Our target is a DUF6984 family protein from Xanthomonas campestris, possibly a single domain of it. The site is a set of β-strands and their adjoining loops, where charged and polar side chains lie beside hydrophobic ones.

Here is the target sequence: MNMRALYEFEKNLIDRVAESISGEAGVQLRLDARAASAVDCYSDYSKVSFIIDGYERPLYRGQRQFPAEIRAFDSDEEELTLNLYGDSNGRLFELEVIRWGGGQVISPRWDSLSIF

And here is the nanobody we started from: EVQLVESGGGLVQPGGSLRLSCAASGFTFSDGSIAWFRQAPGKEREGVSGIRLNSGITYYADSVKGRFTISSDNAKNTVYLQMNSLRPEDTAVYYCARDEPTDSISFNEQHMDYWGKGTLVTVSS

Predicted complex (target, then binder):
């Protein structure tokens, strides 16, 4: 399991979600993203886990979706839904990419990203 | 032992409605996810809708938004898919699947832990 820096599109996605969240939760999400490393959970881009430097997560995290609807298209034009999750303390936890047409995520077109 | 049993499939005319049920047993119905997938003859299985059991948050493929509604009745350990305004292209075997509440929960097909056997929906005049 290899940790990596966040990609620029990950930083941008998280920042845009944080913009849509009022108050302390949005501020915390931006701080978490600055302190985070990423782990790719699968060989495709279907799930990324985040590790926040200096933060000890609860034993059972119980994912909580940040309140944003995120959509994109894969390189073959298949629909993708993205879910950004926090843990039980609301701290940046995971990004899931759901490919509705089935099969593995190929290569998301990040210029197609829409956040509502 | 976890079991998922789909029911409610059948033959319906275009524009009609059906409600599918996914009855679950063998676990606590308090967290995790249940999702519906479908596979038409000669096509890859595709995602339809999903629900996070503890929060009730729902997800839909664009092709079914506004026509299908997923819901849960945690007291009955059952998830429903209400399918309205059905079209011939909705014809498929519909499967429910579950991802267990571990460190993370997924709605992706390749991440599902348990699958039902499917129920056939045919939309034809």
């Amino acid at each position: 399991m290899n940790m990596r820096a966040l990609y620029e599109f990950e930083k941008n996605l998280i920042d845009r979600v944080a913009e849509s969240i009022s108050g302390e939760a949005g501020v915390q999400l931006r701080l978490d993203a600055r302190a985070a490393s990423a782990v790719d959970c699968y060989s495709d881009y279907s799930k990324v886990s985040f590790i926040i430097d200096g933060y000890e997560r609860p034993l059972y995290r119980g994912q909580r979706q940040f309140p944003a609807e995120i959509r994109a298209f894969d390189s073959d034009e298949e629909e993708l839904t993205l879910n950004l999750y926090g843990d039980s303390n609301g701290r940046l936890f995971e990004l899931e990419v759901i490919r509705w047409g089935g099969g593995q995520v190929i290569s998301p077109r990040w210029d197609s990203l829409s956040i509502f | 032992e976890v079991q998922l049993v789909e029911s409610g499939g059948g033959l319906v005319q275009p524009g009609g409605s059906l409600r599918l049920s996914c009855a679950a047993s063998g676990f606590t119905f308090s967290d995790g996810s249940i999702a519906w997938f479908r596979q038409a003859p000669g096509k890859e299985r595709e995602g339809v809708s999903g629900i996070r059991l503890n929060s009730g948050i729902t997800y839909y493929a664009d092709s079914v938004k506004g026509r299908f509604t997923i819901s849960s009745d945690n007291a009955k350990n059952t998830v429903y898919l209400q399918m309205n305004s059905l079209r011939p292209e909705d014809t498929a075997v519909y499967y429910c699947a579950r991802d267990e509440p571990t460190d993370s929960i997924s709605f992706n097909e390749q991440h599902m832990d348990y699958w039902g056997k499917g129920t056939l929906v045919t939309v034809s005049s």

Every structure and outcome you will meet was computed, and none was measured at the bench. Numbering runs sequentially along each chain, with no antibody scheme.

In the starting model, the binder's CDR3 loop lay along the target strand carrying Glu96 and Ile98, while CDR2 and nearby framework residues gathered around the target's Trp100. Each design was made from the best one so far, which I'll call the parent sequence.

## Design 1: Ser104→Asp

We began in CDR3 with Ser104→Asp. The serine hydrogen-bonded to the target's Lys47 and Glu94. Set against the parent sequence, this variant was a weaker predicted binder, and it was dropped.

It could not be placed reliably on the target, so we can only infer why. Aspartate might suit Lys47, but it is larger than serine and would bring negative charge close to Glu94.

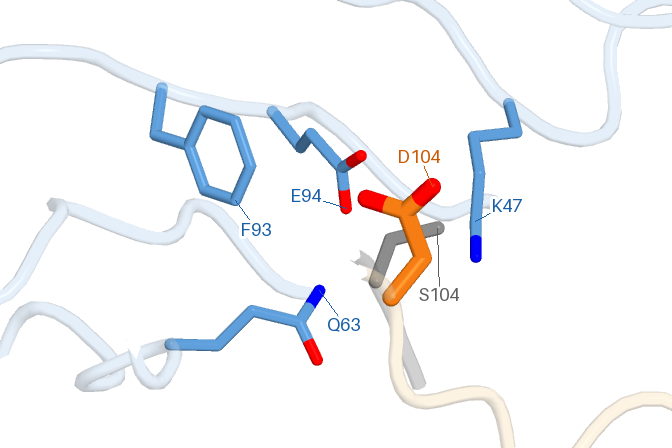
Ser104→Asp is laid onto the parent's pose, with the old side chain gray, the new one orange, and target residues Lys47, Gln63, Phe93 and Glu94 blue. Dashes in these pictures mark polar contacts in a single prediction; the discussion ignores those that don't recur across predictions.

## Design 2: Ser106→Tyr

A little further along CDR3, Ser106→Tyr replaced a serine that hydrogen-bonded to the target's Glu96. The binder bearing it was predicted to engage the target far less tightly than the parent sequence did.

No dependable binding arrangement emerged. Tyrosine keeps a hydroxyl, but carries it at the end of a large ring, which probably had no room so close to the strand.

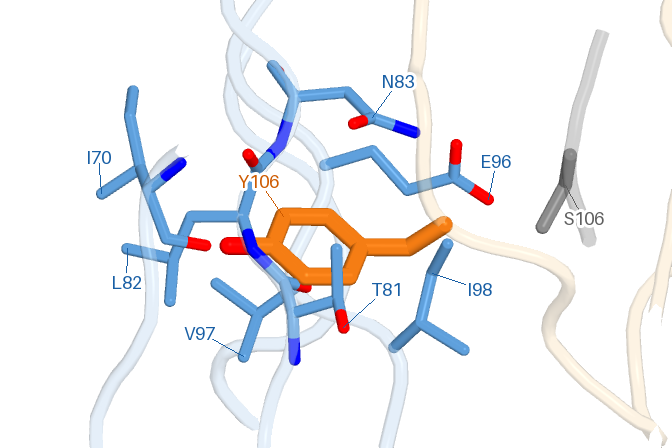
Ser106→Tyr is overlaid on the parent's pose, near target residues Asn83, Glu96 and Ile98.

## Design 3: Ser104→Gln

Ser104→Gln put a neutral amide where the serine had bonded to the target's Lys47 and Glu94. Engineered into the parent sequence, the swap loosened predicted binding.

The placement was again uncertain. Since glutamine is uncharged, repulsion cannot explain both results at this position. More likely, the spot favored a short side chain with a hydroxyl.

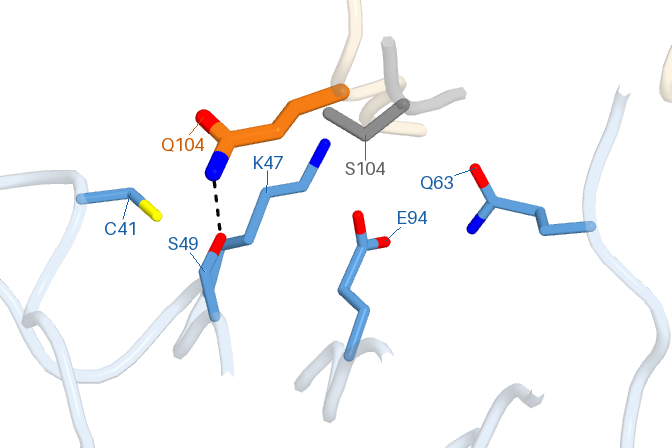
Ser104→Gln is shown with target residues Lys47, Ser49, Gln63 and Glu94.

## Design 4: Ile34→Met

Next came Ile34→Met in CDR1, where the isoleucine made no consistent contact with the target. On a quick look at the prediction, the swap seemed to help binding, and it joined the parent sequence.

Methionine made no consistent contact either, so the interface doesn't explain the gain. This position usually points into a nanobody's core, and a flexible side chain may have changed how the loops were supported.

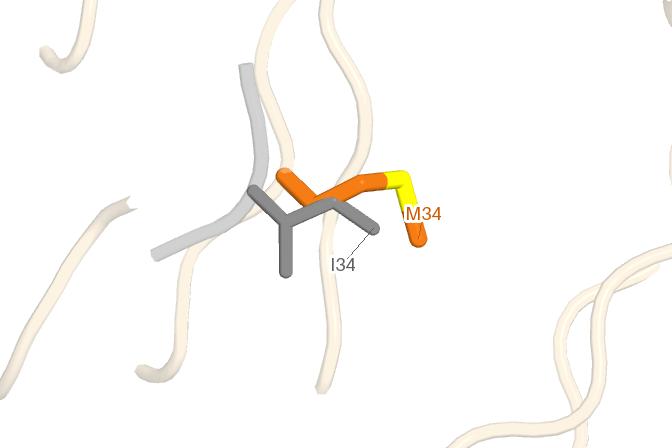
Ile34→Met is shown with no target residue close enough to draw.

## Design 5: Asn108→Asp

Back in CDR3, Asn108→Asp altered a side chain that hydrogen-bonded to the backbone of the target's Val97. This variant's computed binding was far weaker than that of the parent sequence.

There was no trustworthy complex to inspect, but consider the chemistry. The two residues have nearly the same shape, yet only asparagine can donate a hydrogen bond. Aspartate would probably have faced a backbone carbonyl with a negative charge and no hydrogen to offer.

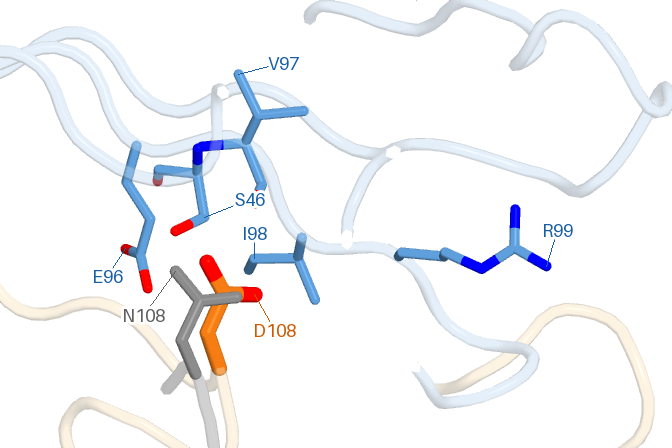
Asn108→Asp is laid onto the parent's pose beside target residues Ser46, Val97 and Arg99.

## Design 6: Asp103→Glu and Ser104→Asp

This design paired Asp103→Glu with Ser104→Asp in CDR3. Asp103 only grazed the target's Tyr60 and Phe93, while Ser104 hydrogen-bonded to its Lys47. Introduced together, the swaps severely compromised predicted affinity.

The binder found no clear position on the target. Ser104→Asp had already hurt alone, but in an earlier parent, so we cannot cleanly divide the blame.

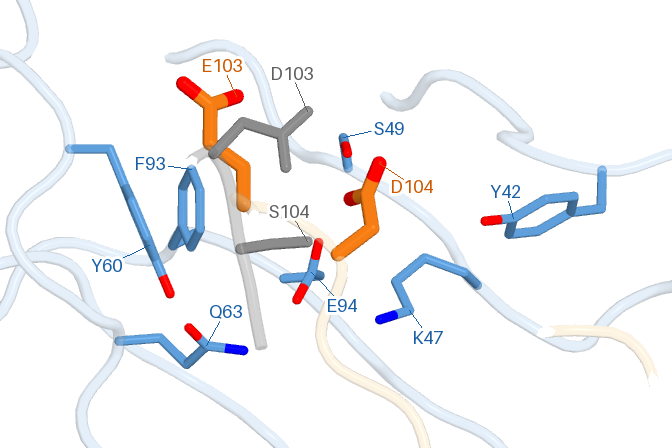
Asp103→Glu and Ser104→Asp appear with target residues Lys47, Tyr60, Phe93 and Glu94.

## Design 7: Asp103→Arg

Asp103→Arg reversed the charge of that same residue at the edge of the target's Tyr60 and Phe93. Set against the parent sequence, the variant was a far stronger predicted binder, and the swap was carried forward alongside Met34.

Arginine merely brushed the same rings, so direct contacts don't account for this. Perhaps a less negative CDR3 better suited a strand carrying the target's Glu94 and Glu96.

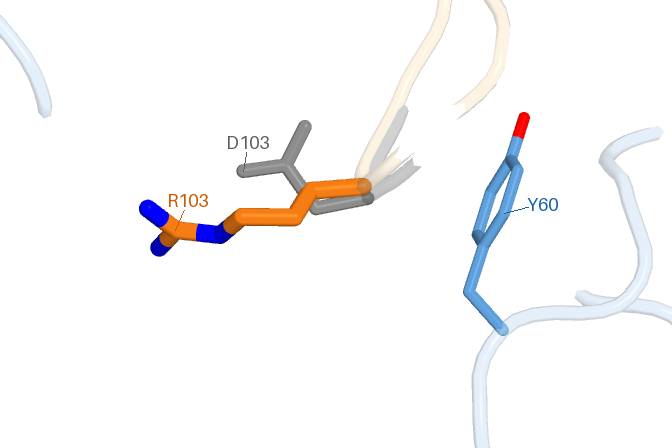
Asp103→Arg is shown beside the target's Tyr60.

## Design 8: Tyr59→Gln and Asp99→Asn

Here Tyr59→Gln in CDR2 came with Asp99→Asn in CDR3. The tyrosine hydrogen-bonded to the target's Gln65 and rested against Gln65, Asn83 and Trp100; Asp99 had no lasting target contact. The binder bearing both swaps was modelled as engaging far less tightly than the parent sequence.

Gln59 bonded to Gln65 and Asn83 and touched Ile98 and Trp100. But the binder shifted, and its Arg52 left the backbone of the target's Gln63, gaining a salt bridge to Glu96. The new contacts apparently did not compensate, though either swap could have been responsible.

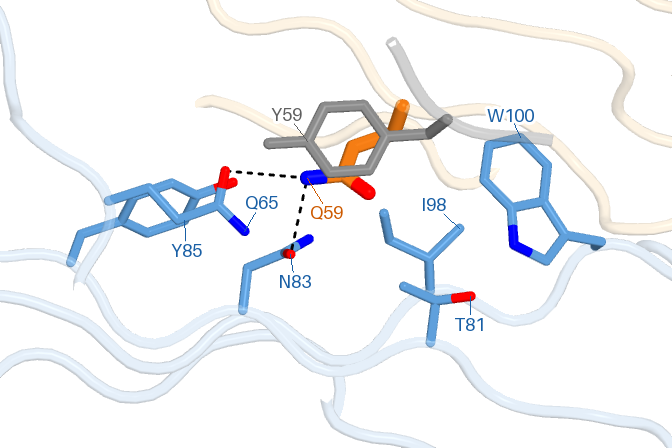
Tyr59→Gln is shown among target residues Gln65, Asn83, Ile98 and Trp100.

## Design 9: Tyr59→Gln and Glu109→Ala

Tyr59→Gln again removed the ring beside the target's Trp100, now with Glu109→Ala, which shortened a CDR3 residue skimming the target's Gly103. Engineered into the parent sequence, the pair greatly loosened predicted binding.

Gln59 bonded to the target's Gln65 and Asn83 and still met Trp100. The binder's Arg52 again moved to Glu96, and CDR3 lost packing against the target's Phe93 and Gln63. The shared tyrosine swap was a suspect, but neither pair isolated it.

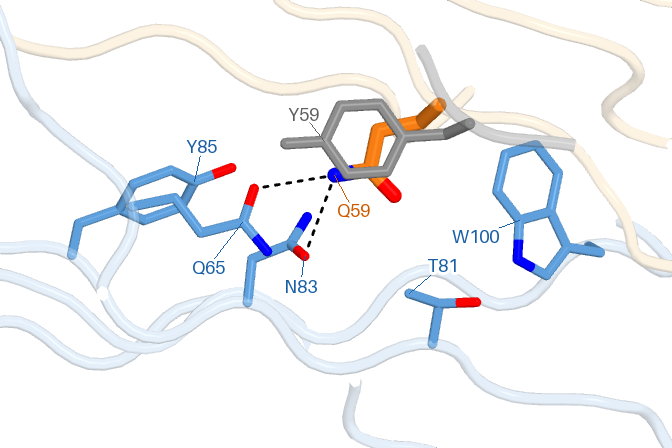
Tyr59→Gln appears with target residues Gln65, Asn83, Tyr85 and Trp100.

## Design 10: Tyr59→Gln

Then Tyr59→Gln was made alone, replacing the ring that lay against the target's Gln65, Asn83 and Trp100. In the prediction it seemed to hurt binding, though less than either pair had.

Glutamine kept the Gln65 hydrogen bond and the Trp100 contact, and added a bond to Asn83, but no longer packed against Gln65 or Asn83. I would infer that a broad aromatic surface was worth more here than extra hydrogen bonding.

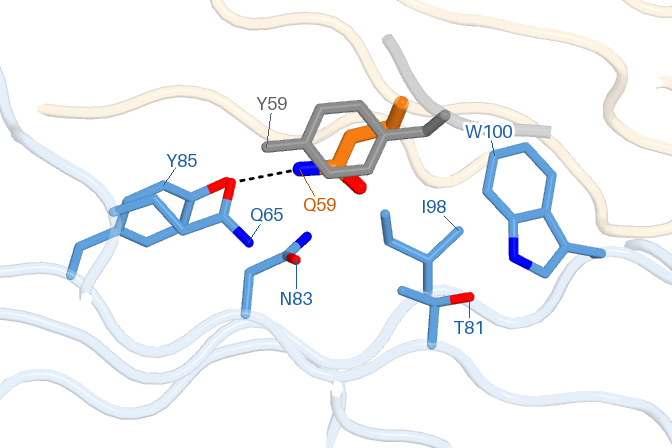
Tyr59→Gln is drawn with target residues Gln65, Asn83, Ile98 and Trp100.

## Design 11: Phe107→Lys

Phe107→Lys changed a CDR3 residue whose backbone bonded to the target's Glu96 and whose ring leaned on Ile98. This variant's predicted binding was far weaker than that of the parent sequence.

Its position on the target was unresolved. You might expect lysine to welcome a nearby glutamate, but it probably made a poor cover for the hydrophobic Ile98.

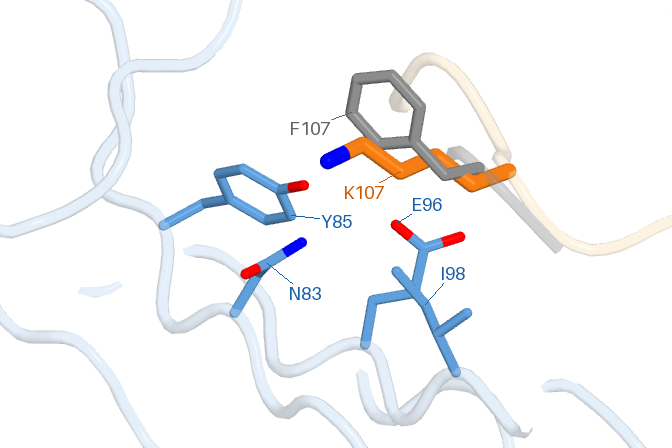
Phe107→Lys is shown with target residues Asn83, Tyr85, Glu96 and Ile98.

## Design 12: Ile105→Gly

Ile105→Gly removed a CDR3 side chain altogether. The isoleucine nestled against the target's Gln63 and bonded to it through its own backbone. Introduced into the binder, the swap compromised computed affinity.

Glycine lost those contacts and made a backbone bond to the target's Lys47 instead, while the neighboring Ser104 came away from the target's Phe93. Lost packing and a floppier loop could both have contributed.

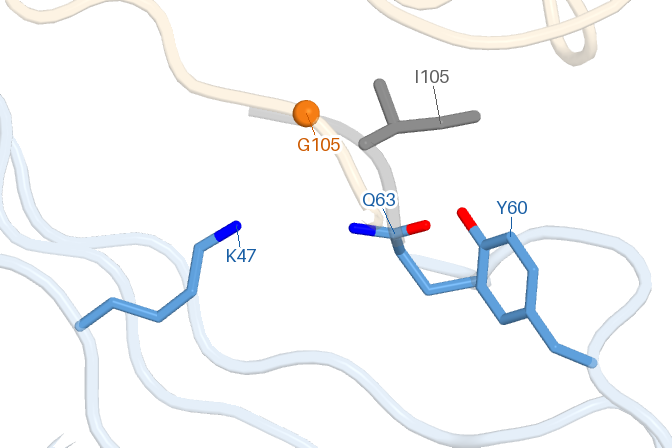
Ile105→Gly appears beside target residues Lys47, Tyr60 and Gln63.

## Design 13: Asp31→Ala and Phe107→Tyr

Asp31→Ala in CDR1 accompanied Phe107→Tyr. In this parent Asp31 had no persistent target contact, while Phe107 met the target's Glu96 and Ile98. Set against the parent sequence, the variant was a far weaker predicted binder.

No reliable complex emerged. Tyrosine's added hydroxyl may have been hard to accommodate, but neither swap was tested alone.

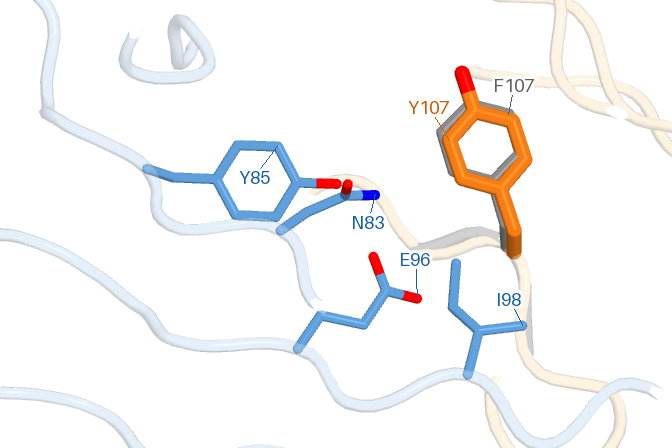
Phe107→Tyr is shown with target residues Asn83, Tyr85, Glu96 and Ile98.

## Design 14: Asp99→Asn

Asp99→Asn, by itself, neutralized a CDR3 residue with no regular partner on the target. The binder bearing it was expected to engage less tightly than the parent sequence did.

Asparagine found no partner either. Elsewhere, the binder's Ser104 gained a bond to the target's Glu94, and its Asn108 lost a backbone bond to Glu96. The effect may have been indirect, through loop shape; the contacts don't settle it.

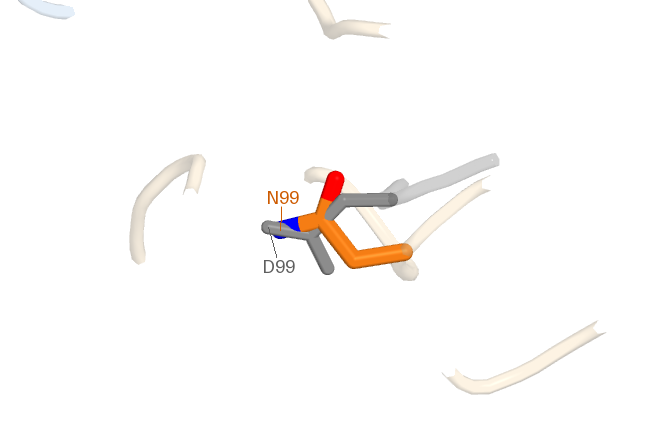
Asp99→Asn is shown with no target residue near enough to include.

## Design 15: Phe107→Leu

Phe107→Leu put a smaller hydrophobic side chain where the ring had covered the target's Ile98. Engineered into the parent sequence, it loosened modelled binding.

Leucine kept both the Ile98 contact and the backbone bond to the target's Glu96, and it cost less than lysine had. Hydrophobicity apparently did part of the job, with phenylalanine's size and flat shape supplying the rest.

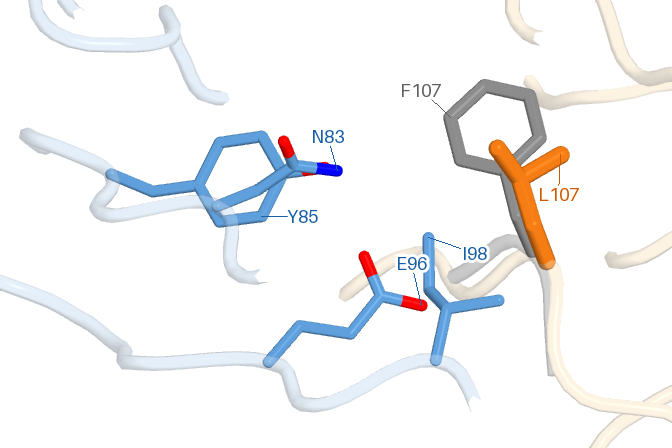
Phe107→Leu is drawn with target residues Asn83, Tyr85, Glu96 and Ile98.

## Design 16: Asp31→His and Asn108→Met

Asp31→His came with Asn108→Met. Asp31 had no stable hold on the target, whereas Asn108 bonded to the target's Val97 backbone and, through its own backbone, to Glu96. In the prediction, the pair seemed to hurt binding badly.

His31 gained no firm contact. Met108 lay against the target's Ser46, Val97, Ile98 and Arg99, but the hydrogen bonds were gone. Like aspartate, methionine lacks a side-chain donor, which could explain both results, although His31 may have contributed.

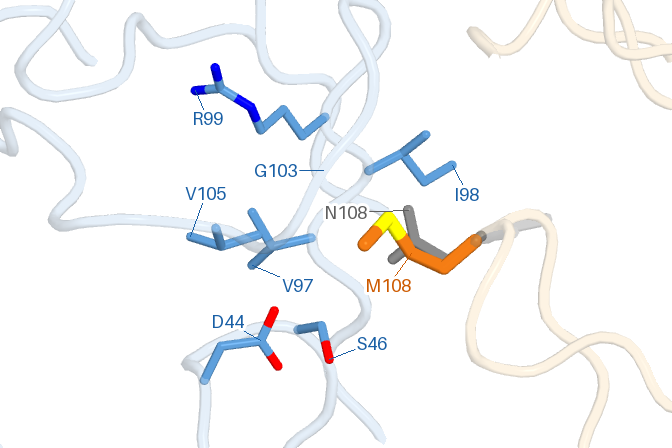
Asn108→Met is shown among target residues Ser46, Val97, Ile98 and Arg99.

## Design 17: Asp99→Asn and Glu109→Ala

Asp99→Asn and Glu109→Ala together removed two negative charges from CDR3. Asp99 had no sustained target contact, and Glu109 only grazed the target's Gly103. This variant's predicted binding was stronger than that of the parent sequence, and both swaps were kept.

Neither new residue held onto the target, and contacts with its Phe93 and Glu96 were lost elsewhere, so the interface offers no explanation. Reduced negative charge may have helped. But remember that Asp99→Asn alone hurt, and Glu109→Ala did not rescue Tyr59→Gln, so the benefit seemed to depend on context.

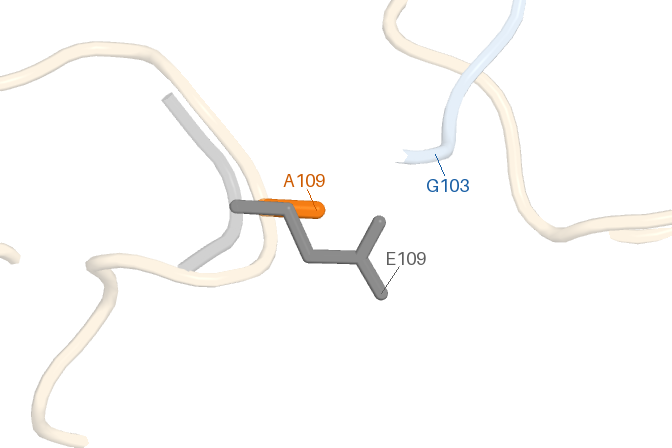
Glu109→Ala is shown beside the target's Gly103.

## The resulting nanobody

That last design was the best overall. It carried Ile34→Met, Asp99→Asn, Asp103→Arg and Glu109→Ala, and was predicted to bind far better than the start.

Here is its sequence: EVQLVESGGGLVQPGGSLRLSCAASGFTFSDGSMAWFRQAPGKEREGVSGIRLNSGITYYADSVKGRFTISSDNAKNTVYLQMNSLRPEDTAVYYCARNEPTRSISFNAQHMDYWGKGTLVTVSS

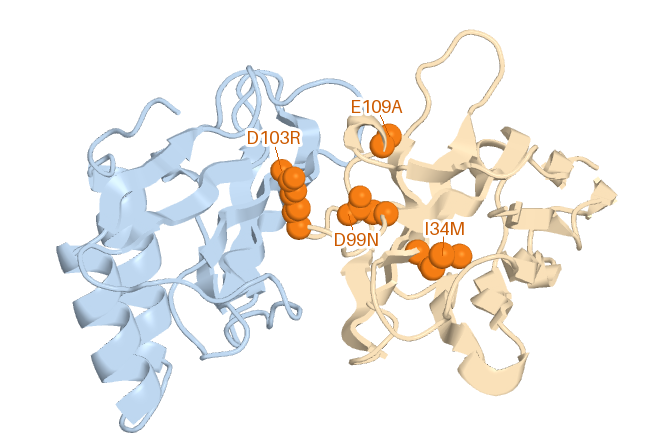
The whole final complex shows the target in pale blue and the binder in pale orange, with side chains that differ from the start as orange spheres.

So what does this target want? The predictions favored a CDR3 fitted closely to its strands. That meant small hydroxyl side chains at binder positions 104 and 106, facing the target's Lys47 and Glu96, and isoleucine at 105 against its Gln63. It also meant phenylalanine at 107 over the target's Ile98, and asparagine at 108 bonding to the backbone of its Val97 and Arg99. In CDR2, they favored tyrosine at 59 against the target's Gln65, Asn83 and Trp100. Framework contacts around the target's Trp100 and Arg71 were present too, but went untested.

The predictions argued against enlarging those serines, stripping the side chain from 105, replacing either aromatic ring, or giving up the amide at 108. Every gain came from positions with little or no direct contact. What they favored, then, was keeping the contact residues and tuning their surroundings, with methionine at 34, arginine at 103, and neutral residues at 99 and 109 together.